Client: What is the target, and where does the binder sit?

Consultant: It is the guanine nucleotide exchange factor MSS4-like protein of Sarcoptes scabiei, possibly a single domain of it. The binder, a nanobody, sits against a cluster of its loops. All structures and binding effects here are computed, not measured.

Client: The target sequence is: MAEPEEICEDPPLKFEVNDAGKNAINVYCKIPGCKSLVFLADCALLEQYERVLPIDKTETLVKRFWRIDNMYQFENVSFTQEADTKDGKIKYLACCDCEYGPIGFQDLDTKICYVACDRVCYADCSSR

The starting nanobody is: EVQLVESGGGLVQAGGSLRLSCVASGITFDNGIMAWYRQPPGNERDWVATIINDKKLYADSVKGRFTVSRDNAKNTLYLQMNSLEPEDTATYYCWDYNDRIWGQGTLVTVSS

Folding the sequences together gives this model.
Amino acid sequence: MAEPEEICEDPPLKFEVNDAGKNAINVYCKIPGCKSLVFLADCALLEQYERVLPIDKTETLVKRFWRIDNMYQFENVSFTQEADTKDGKIKYLACCDCEYGPIGFQDLDTKICYVACDRVCYADCSSR
Amino acid sequence: EVQLVESGGGLVQAGGSLRLSCVASGITFDNGIMAWYRQPPGNERDWVATIINDKKLYADSVKGRFTVSRDNAKNTLYLQMNSLEPEDTATYYCWDYNDRIWGQGTLVTVSS
């Protein structure tokens, strides 16, 4: 029996960057049937940045993020209540439409937002 | 061991209804993410419906005809299928996102 490889599979060049170091294609919610656009192409810088997120009932180390300096560049995202972490005060990010999360976090000292590259989709995943 | 078991499939005439069930064992349902998929004969597995917390999402081809729901006390996911059409013929699978597991499937055949 074939296993769906995450229900939404990103191509091998998954988070290709353009000449400005930003996402080359639109970024979408990973949940099947959720067609929510998180941010457009040319909005977020790829950053190698290690943070632990509470993913799937565990603490998971995430190493690659889309960095967005201006929260108004998001098309669809929700911010949770503040959380105190060992890395500072943050708000977690979630899909505005289906509430899937955490997909990333906002650092409350800098206001910079970080979206985990592996928790979003680079194509419309609803057809999978 | 976590297992999903679908049931409720069968042969039904076009315009009819069926209710599929997916009973989970080895886990406790809460407001997690579960989905229904279907695989028509000789074709790829297609997404049908997703339930995430209180939100329900449907493929365009089934909107208004199918309803996904769950009973957390019974660890059971449901798919109510109304106004069935021959193109709904498929093996239906439930999917648990958090544990990344599939059921074994239940066959639905819709005759004209």

Numbering runs sequentially along each chain, with no antibody scheme. Each step mutates the parent sequence, meaning the best nanobody so far.

Take threonine 50 to phenylalanine, in CDR2, where the threonine hydrogen-bonds to the backbone of target Pro32. Beneficial, detrimental or neutral?

Consultant: Strongly detrimental, by prediction. No reliable binding pose emerges. Phenylalanine cannot make that hydrogen bond, and its ring is probably too large for the space. Thr50 stays.

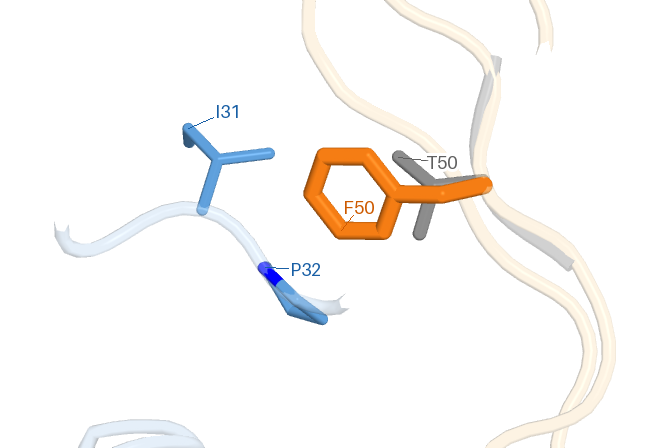
Threonine 50 (gray) to phenylalanine (orange), overlaid on the parent's pose, with target Ile31 and Pro32 in blue. Dashes in these pictures mark polar contacts in a single prediction; the text counts only contacts that most of the models share.

Client: How does asparagine 53 to valine alter recognition? This CDR2 asparagine has no lasting contact with the target.

Consultant: Predicted recognition worsens, so Asn53 stays. The variant cannot be placed with confidence, and no lost contact explains why.

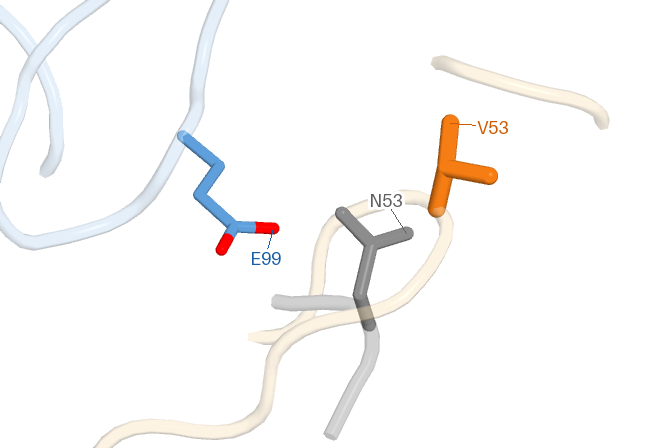
Asparagine 53 to valine, with target Glu99.

Client: At that same uncontacted position, is asparagine 53 to histidine expected to enhance or reduce affinity?

Consultant: It is expected to do neither. The pose shifts and histidine grazes target Glu99, apparently too lightly to matter. The parent sequence stands.

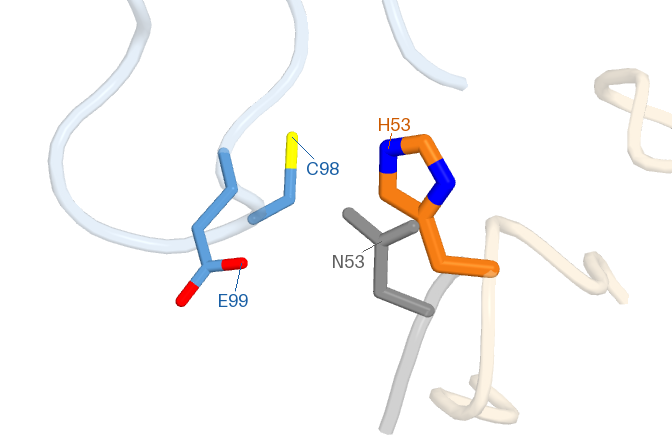
Asparagine 53 to histidine, with target Cys98 and Glu99.

Client: Ile52 of CDR2 rests against target Ile31, Cys98 and Tyr100. Briefly: isoleucine 52 to lysine and binding?

Consultant: It is predicted to impair it severely, leaving no trustworthy pose. Lysine likely forces a charge into a hydrophobic patch, where shedding water is costly. Ile52 stays.

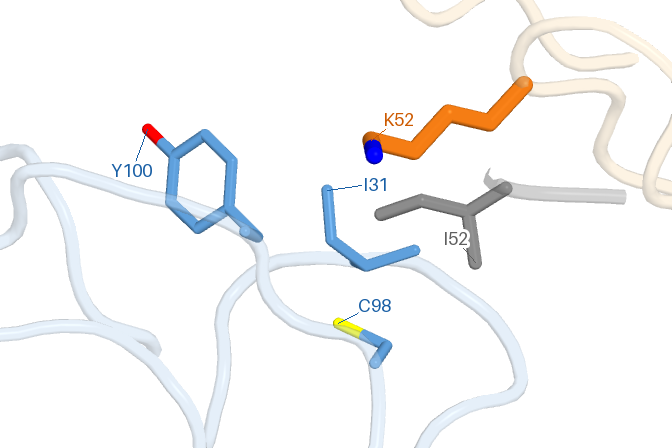
Isoleucine 52 to lysine, with target Ile31, Cys98 and Tyr100.

Client: Tyr97 of CDR3 just brushes target Lys30, Ile31 and Tyr100. Will the target be bound less tightly after tyrosine 97 to leucine?

Consultant: No, more tightly, as modelled, and Leu97 enters the parent sequence. Leucine only skims target Lys30 and Ile31, so the contacts explain little. Perhaps this spot prefers a side chain with no polar group.

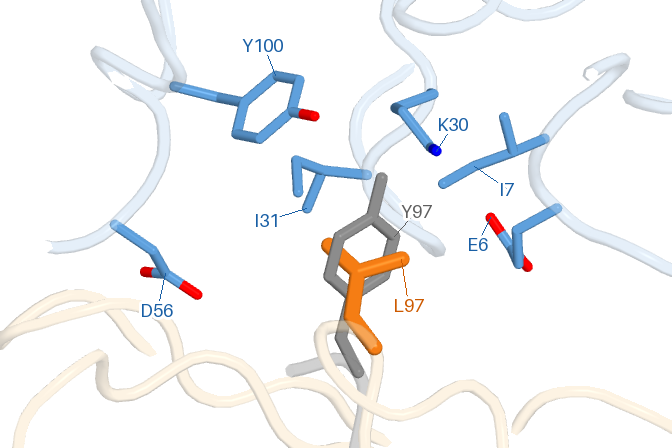
Tyrosine 97 to leucine, with target residues including Lys30, Ile31 and Tyr100.

Client: Leu57 of CDR2 lies against target Gly33 and Cys34. Choose a label for leucine 57 to arginine: beneficial, detrimental or neutral.

Consultant: Highly detrimental in the predictions, with no convincing complex. A long, charged side chain probably suits this close, largely nonpolar contact poorly. Leu57 stays.

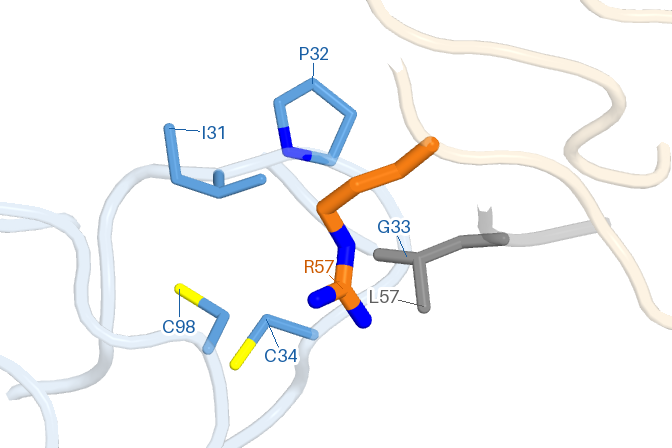
Leucine 57 to arginine, with target Ile31 through Cys34 and Cys98.

Client: The nanobody's Asn31, in CDR1, touches target Asp56 and hydrogen-bonds to it. What does asparagine 31 to leucine do to recognition?

Consultant: Computed recognition improves, and Leu31 is carried forward. Leucine makes no consistent contact with the target, so the contacts do not account for the gain. The hydrogen bond seems dispensable.

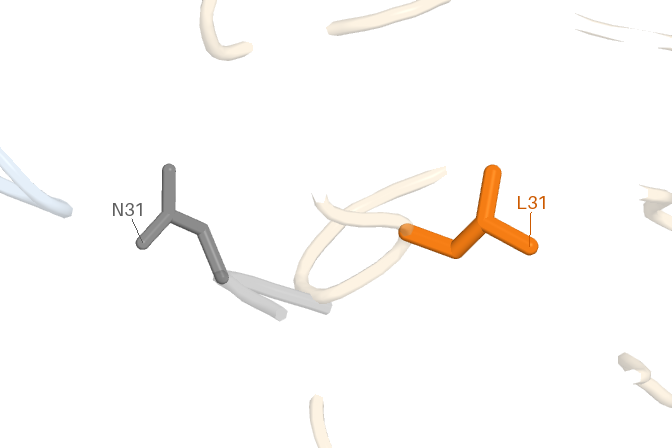
Asparagine 31 to leucine, with the earlier binder overlaid on the new pose and no target residue near enough to draw.

Client: Our Leu97 now lightly touches target Lys30, Ile31 and Tyr100. Is leucine 97 to phenylalanine expected to be affinity-enhancing or affinity-reducing?

Consultant: Expected to be enhancing, so Phe97 joins the parent sequence. The ring settles against target Lys30, Ile31, Pro32 and Tyr100, and likely fills a space that leucine only borders. Elsewhere, binder Ile52 gains contact with target Cys98, while binder Lys55 loses a hydrogen bond to the backbone of target Asp97 and binder Trp102 parts from target Arg128.

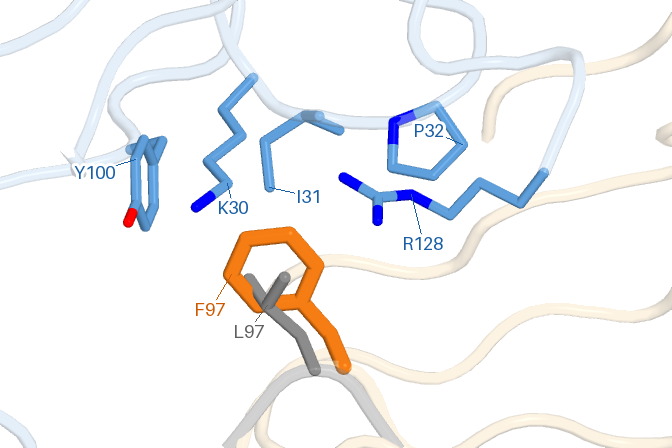
Leucine 97 to phenylalanine, with target Lys30, Ile31, Pro32, Tyr100 and Arg128.

Client: With that ring against target Lys30, Ile31, Pro32 and Tyr100, briefly: phenylalanine 97 to arginine and binding?

Consultant: It greatly impairs predicted binding, and no dependable pose remains. Arginine probably sacrifices the ring's packing while bringing a positive charge near target Lys30. Phe97 stays.

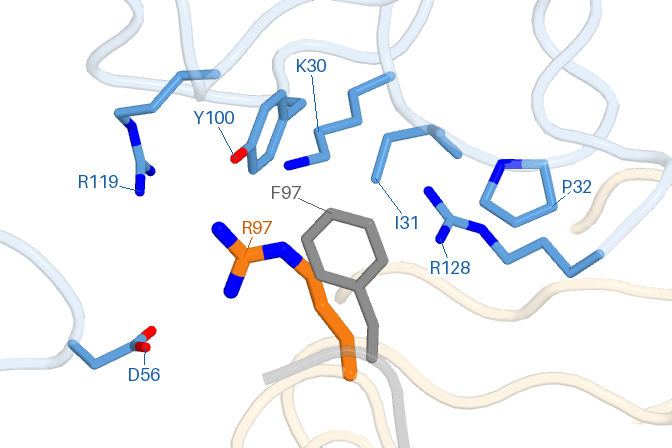
Phenylalanine 97 to arginine, overlaid on the parent's pose, with target residues including Lys30, Ile31, Pro32 and Tyr100.

Client: The nanobody's Arg100, in CDR3, sits near target Lys30, which is also positive. Is the target held less tightly after arginine 100 to aspartate?

Consultant: No, more tightly, by prediction, and Asp100 is kept. Aspartate finds no stable partner, so relief of charge repulsion is the likely reason. In the binder's framework, Tyr37 gains a hydrogen bond to the backbone of target Ser126, and Trp102 meets target Arg128 again.

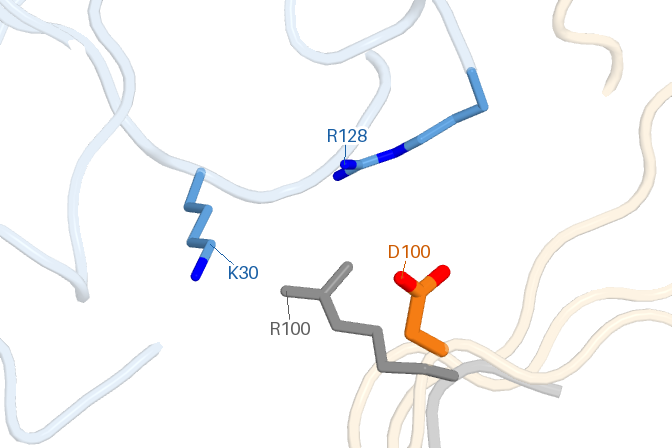
Arginine 100 to aspartate, with target Lys30 and Arg128.

Client: Back to our ring on target Lys30, Ile31, Pro32 and Tyr100. Is phenylalanine 97 to tyrosine beneficial, detrimental or neutral?

Consultant: Detrimental, as computed, so Phe97 stays. Tyrosine keeps target Ile31 and Tyr100, even hydrogen-bonding to the latter, but loses Lys30 and Pro32. Binder Lys55 also loses its packing against target Glu99. Accommodating the hydroxyl may draw the ring out of its best position.

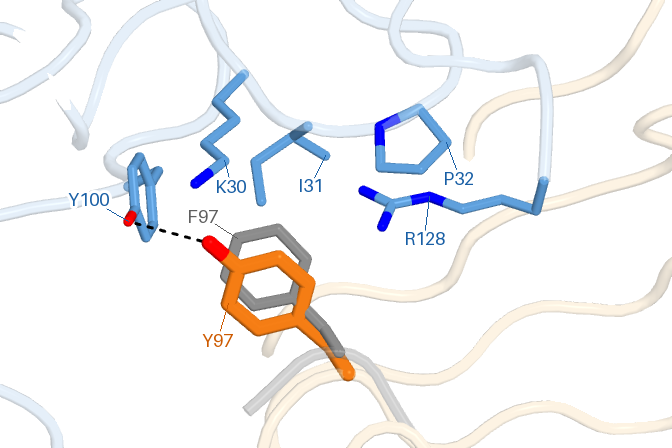
Phenylalanine 97 to tyrosine, with target Lys30, Ile31, Pro32, Tyr100 and Arg128.

Client: Ile33 of CDR1 leans on target Ile31 and Tyr100. How does isoleucine 33 to valine alter recognition?

Consultant: Predicted recognition is essentially unchanged, and the parent sequence keeps Ile33. The shorter valine still reaches target Ile31 but not Tyr100, suggesting that the second contact adds little.

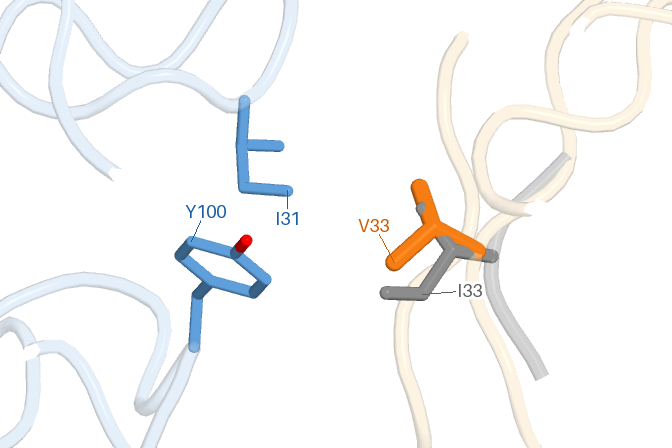
Isoleucine 33 to valine, with target Ile31 and Tyr100.

Client: Would phenylalanine 97 to isoleucine, replacing the ring that covers target Lys30, Ile31, Pro32 and Tyr100, enhance or reduce affinity?

Consultant: It is expected to reduce it, so Phe97 stays. Isoleucine reaches only target Ile31 and Pro32, probably because it is too compact to span the patch. Binder Lys55 loses its packing against target Cys98 and Glu99. Binder Tyr37 picks up target Pro32 and moves its hydrogen bond from the backbone of Ser126 to that of Cys125, while binder Trp47 bonds backbone to backbone with target Ser126. These gains apparently do not compensate.

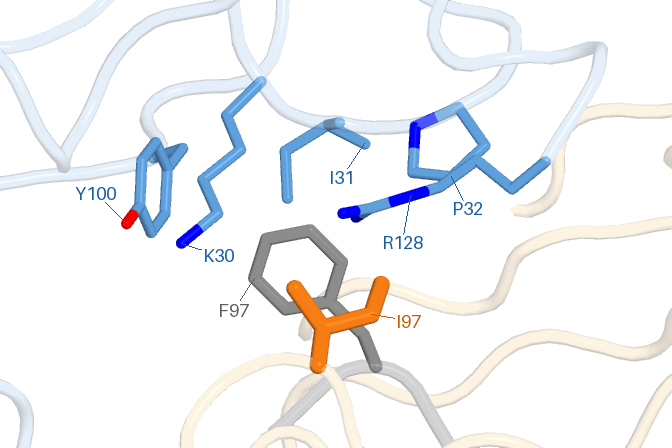
Phenylalanine 97 to isoleucine, with target Lys30, Ile31, Pro32, Tyr100 and Arg128.

Client: Trp95 of CDR3 presses against target Pro32 and Arg128. In short, what does tryptophan 95 to aspartate do to binding?

Consultant: It impairs modelled binding, so Trp95 stays. Aspartate forms a salt bridge with target Arg128, but the Pro32 contact goes, as does binder Tyr37's hydrogen bond to target Ser126. A charge pair seems a poor exchange for tryptophan's broad surface.

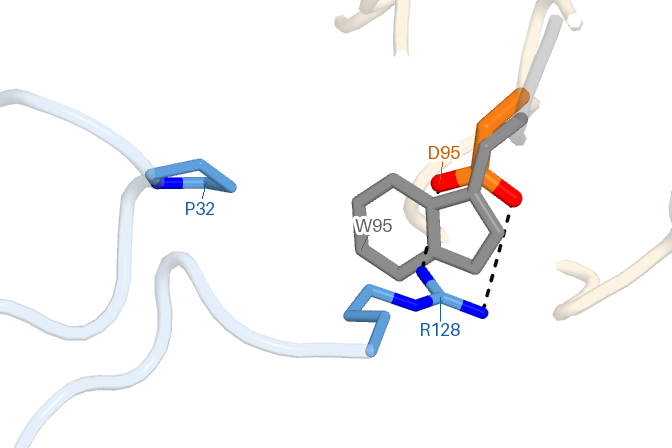
Tryptophan 95 to aspartate, with target Pro32 and Arg128.

Client: Our Ile52 contacts target Ile31, Cys98 and Tyr100. Will binding be less tight after isoleucine 52 to leucine?

Consultant: No, it is predicted to be about equally tight. Leucine meets the same residues, so hydrophobic bulk seems to matter more than branching. The parent sequence keeps Ile52.

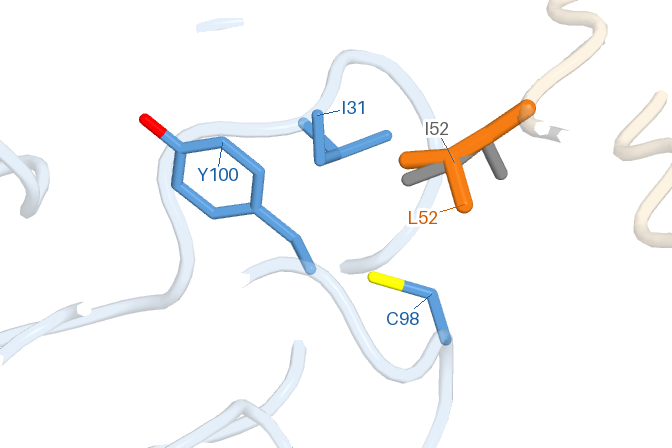
Isoleucine 52 to leucine, with target Ile31, Cys98 and Tyr100.

Client: Our Leu57 still rests on target Gly33 and Cys34. Which label fits leucine 57 to phenylalanine: beneficial, detrimental or neutral?

Consultant: Neutral, by prediction, so Leu57 stays. The ring keeps those contacts and adds target Cys98, while binder Lys55 loses its packing against target Cys98 and Glu99. Gain and loss may cancel.

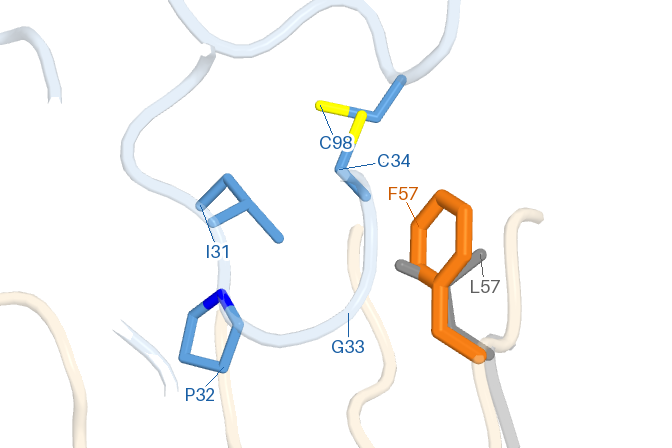
Leucine 57 to phenylalanine, with target Ile31 through Cys34 and Cys98.

Client: And how does leucine 57 to aspartate, at that same contact with target Gly33 and Cys34, alter recognition?

Consultant: Modelled recognition worsens sharply, with no credible pose, and the mutation is dropped. Since arginine also fares badly and phenylalanine is tolerated, this position appears to need a nonpolar side chain.

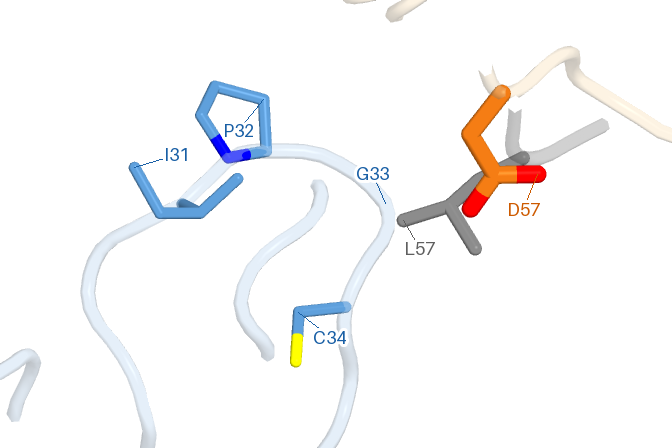
Leucine 57 to aspartate, with target Ile31, Pro32, Gly33 and Cys34.

Client: Which design comes out best overall?

Consultant: The one carrying asparagine 31 to leucine, tyrosine 97 to phenylalanine and arginine 100 to aspartate. It is predicted to bind far better than the starting nanobody, with a confidently modelled interface.

Its sequence is: EVQLVESGGGLVQAGGSLRLSCVASGITFDLGIMAWYRQPPGNERDWVATIINDKKLYADSVKGRFTVSRDNAKNTLYLQMNSLEPEDTATYYCWDFNDDIWGQGTLVTVSS

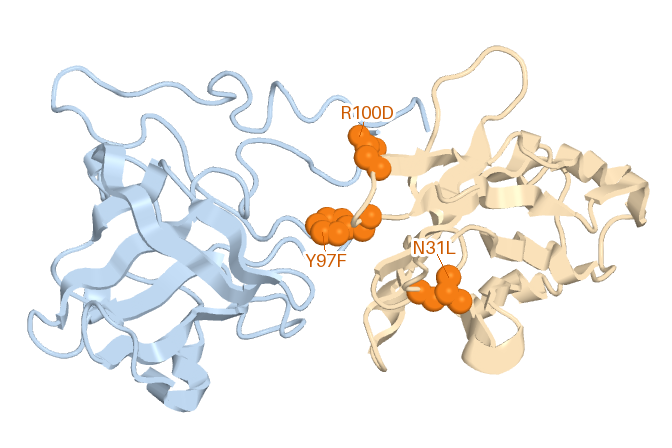
The final complex, with the target pale blue, the binder pale orange and the side chains that differ from the start as orange spheres.

Client: So what does this target want from a binder?

Consultant: The predictions favor hydrophobic cover over the target's loop from Lys30 to Cys34 and its neighboring Cys98 and Tyr100. On the binder, phenylalanine is the best residue tried at 97. Position 52 takes isoleucine or leucine, 57 leucine or phenylalanine, and 33 isoleucine or valine. The predictions also favor keeping the broad Trp95 against target Pro32 and Arg128, and the small Thr50 bonded to the backbone of target Pro32.

Around this core, the binder's framework residues Tyr37, Trp47 and Trp102 meet the target's tail at Ser126 and Arg128. Binder Lys55 bonds to the backbone of target Asp97 and forms a salt bridge with Glu99. No step tests these outer positions directly. Leucine is favored over asparagine at binder position 31 and valine is disfavored at 53, both for unclear reasons.

The predictions argue against charge at binder positions 52, 57, 95 and 97, a bulky ring at 50, and a positive side chain at 100 beside target Lys30. They also disfavor giving up broad packing at 95 or 97 for a new salt bridge or hydrogen bond.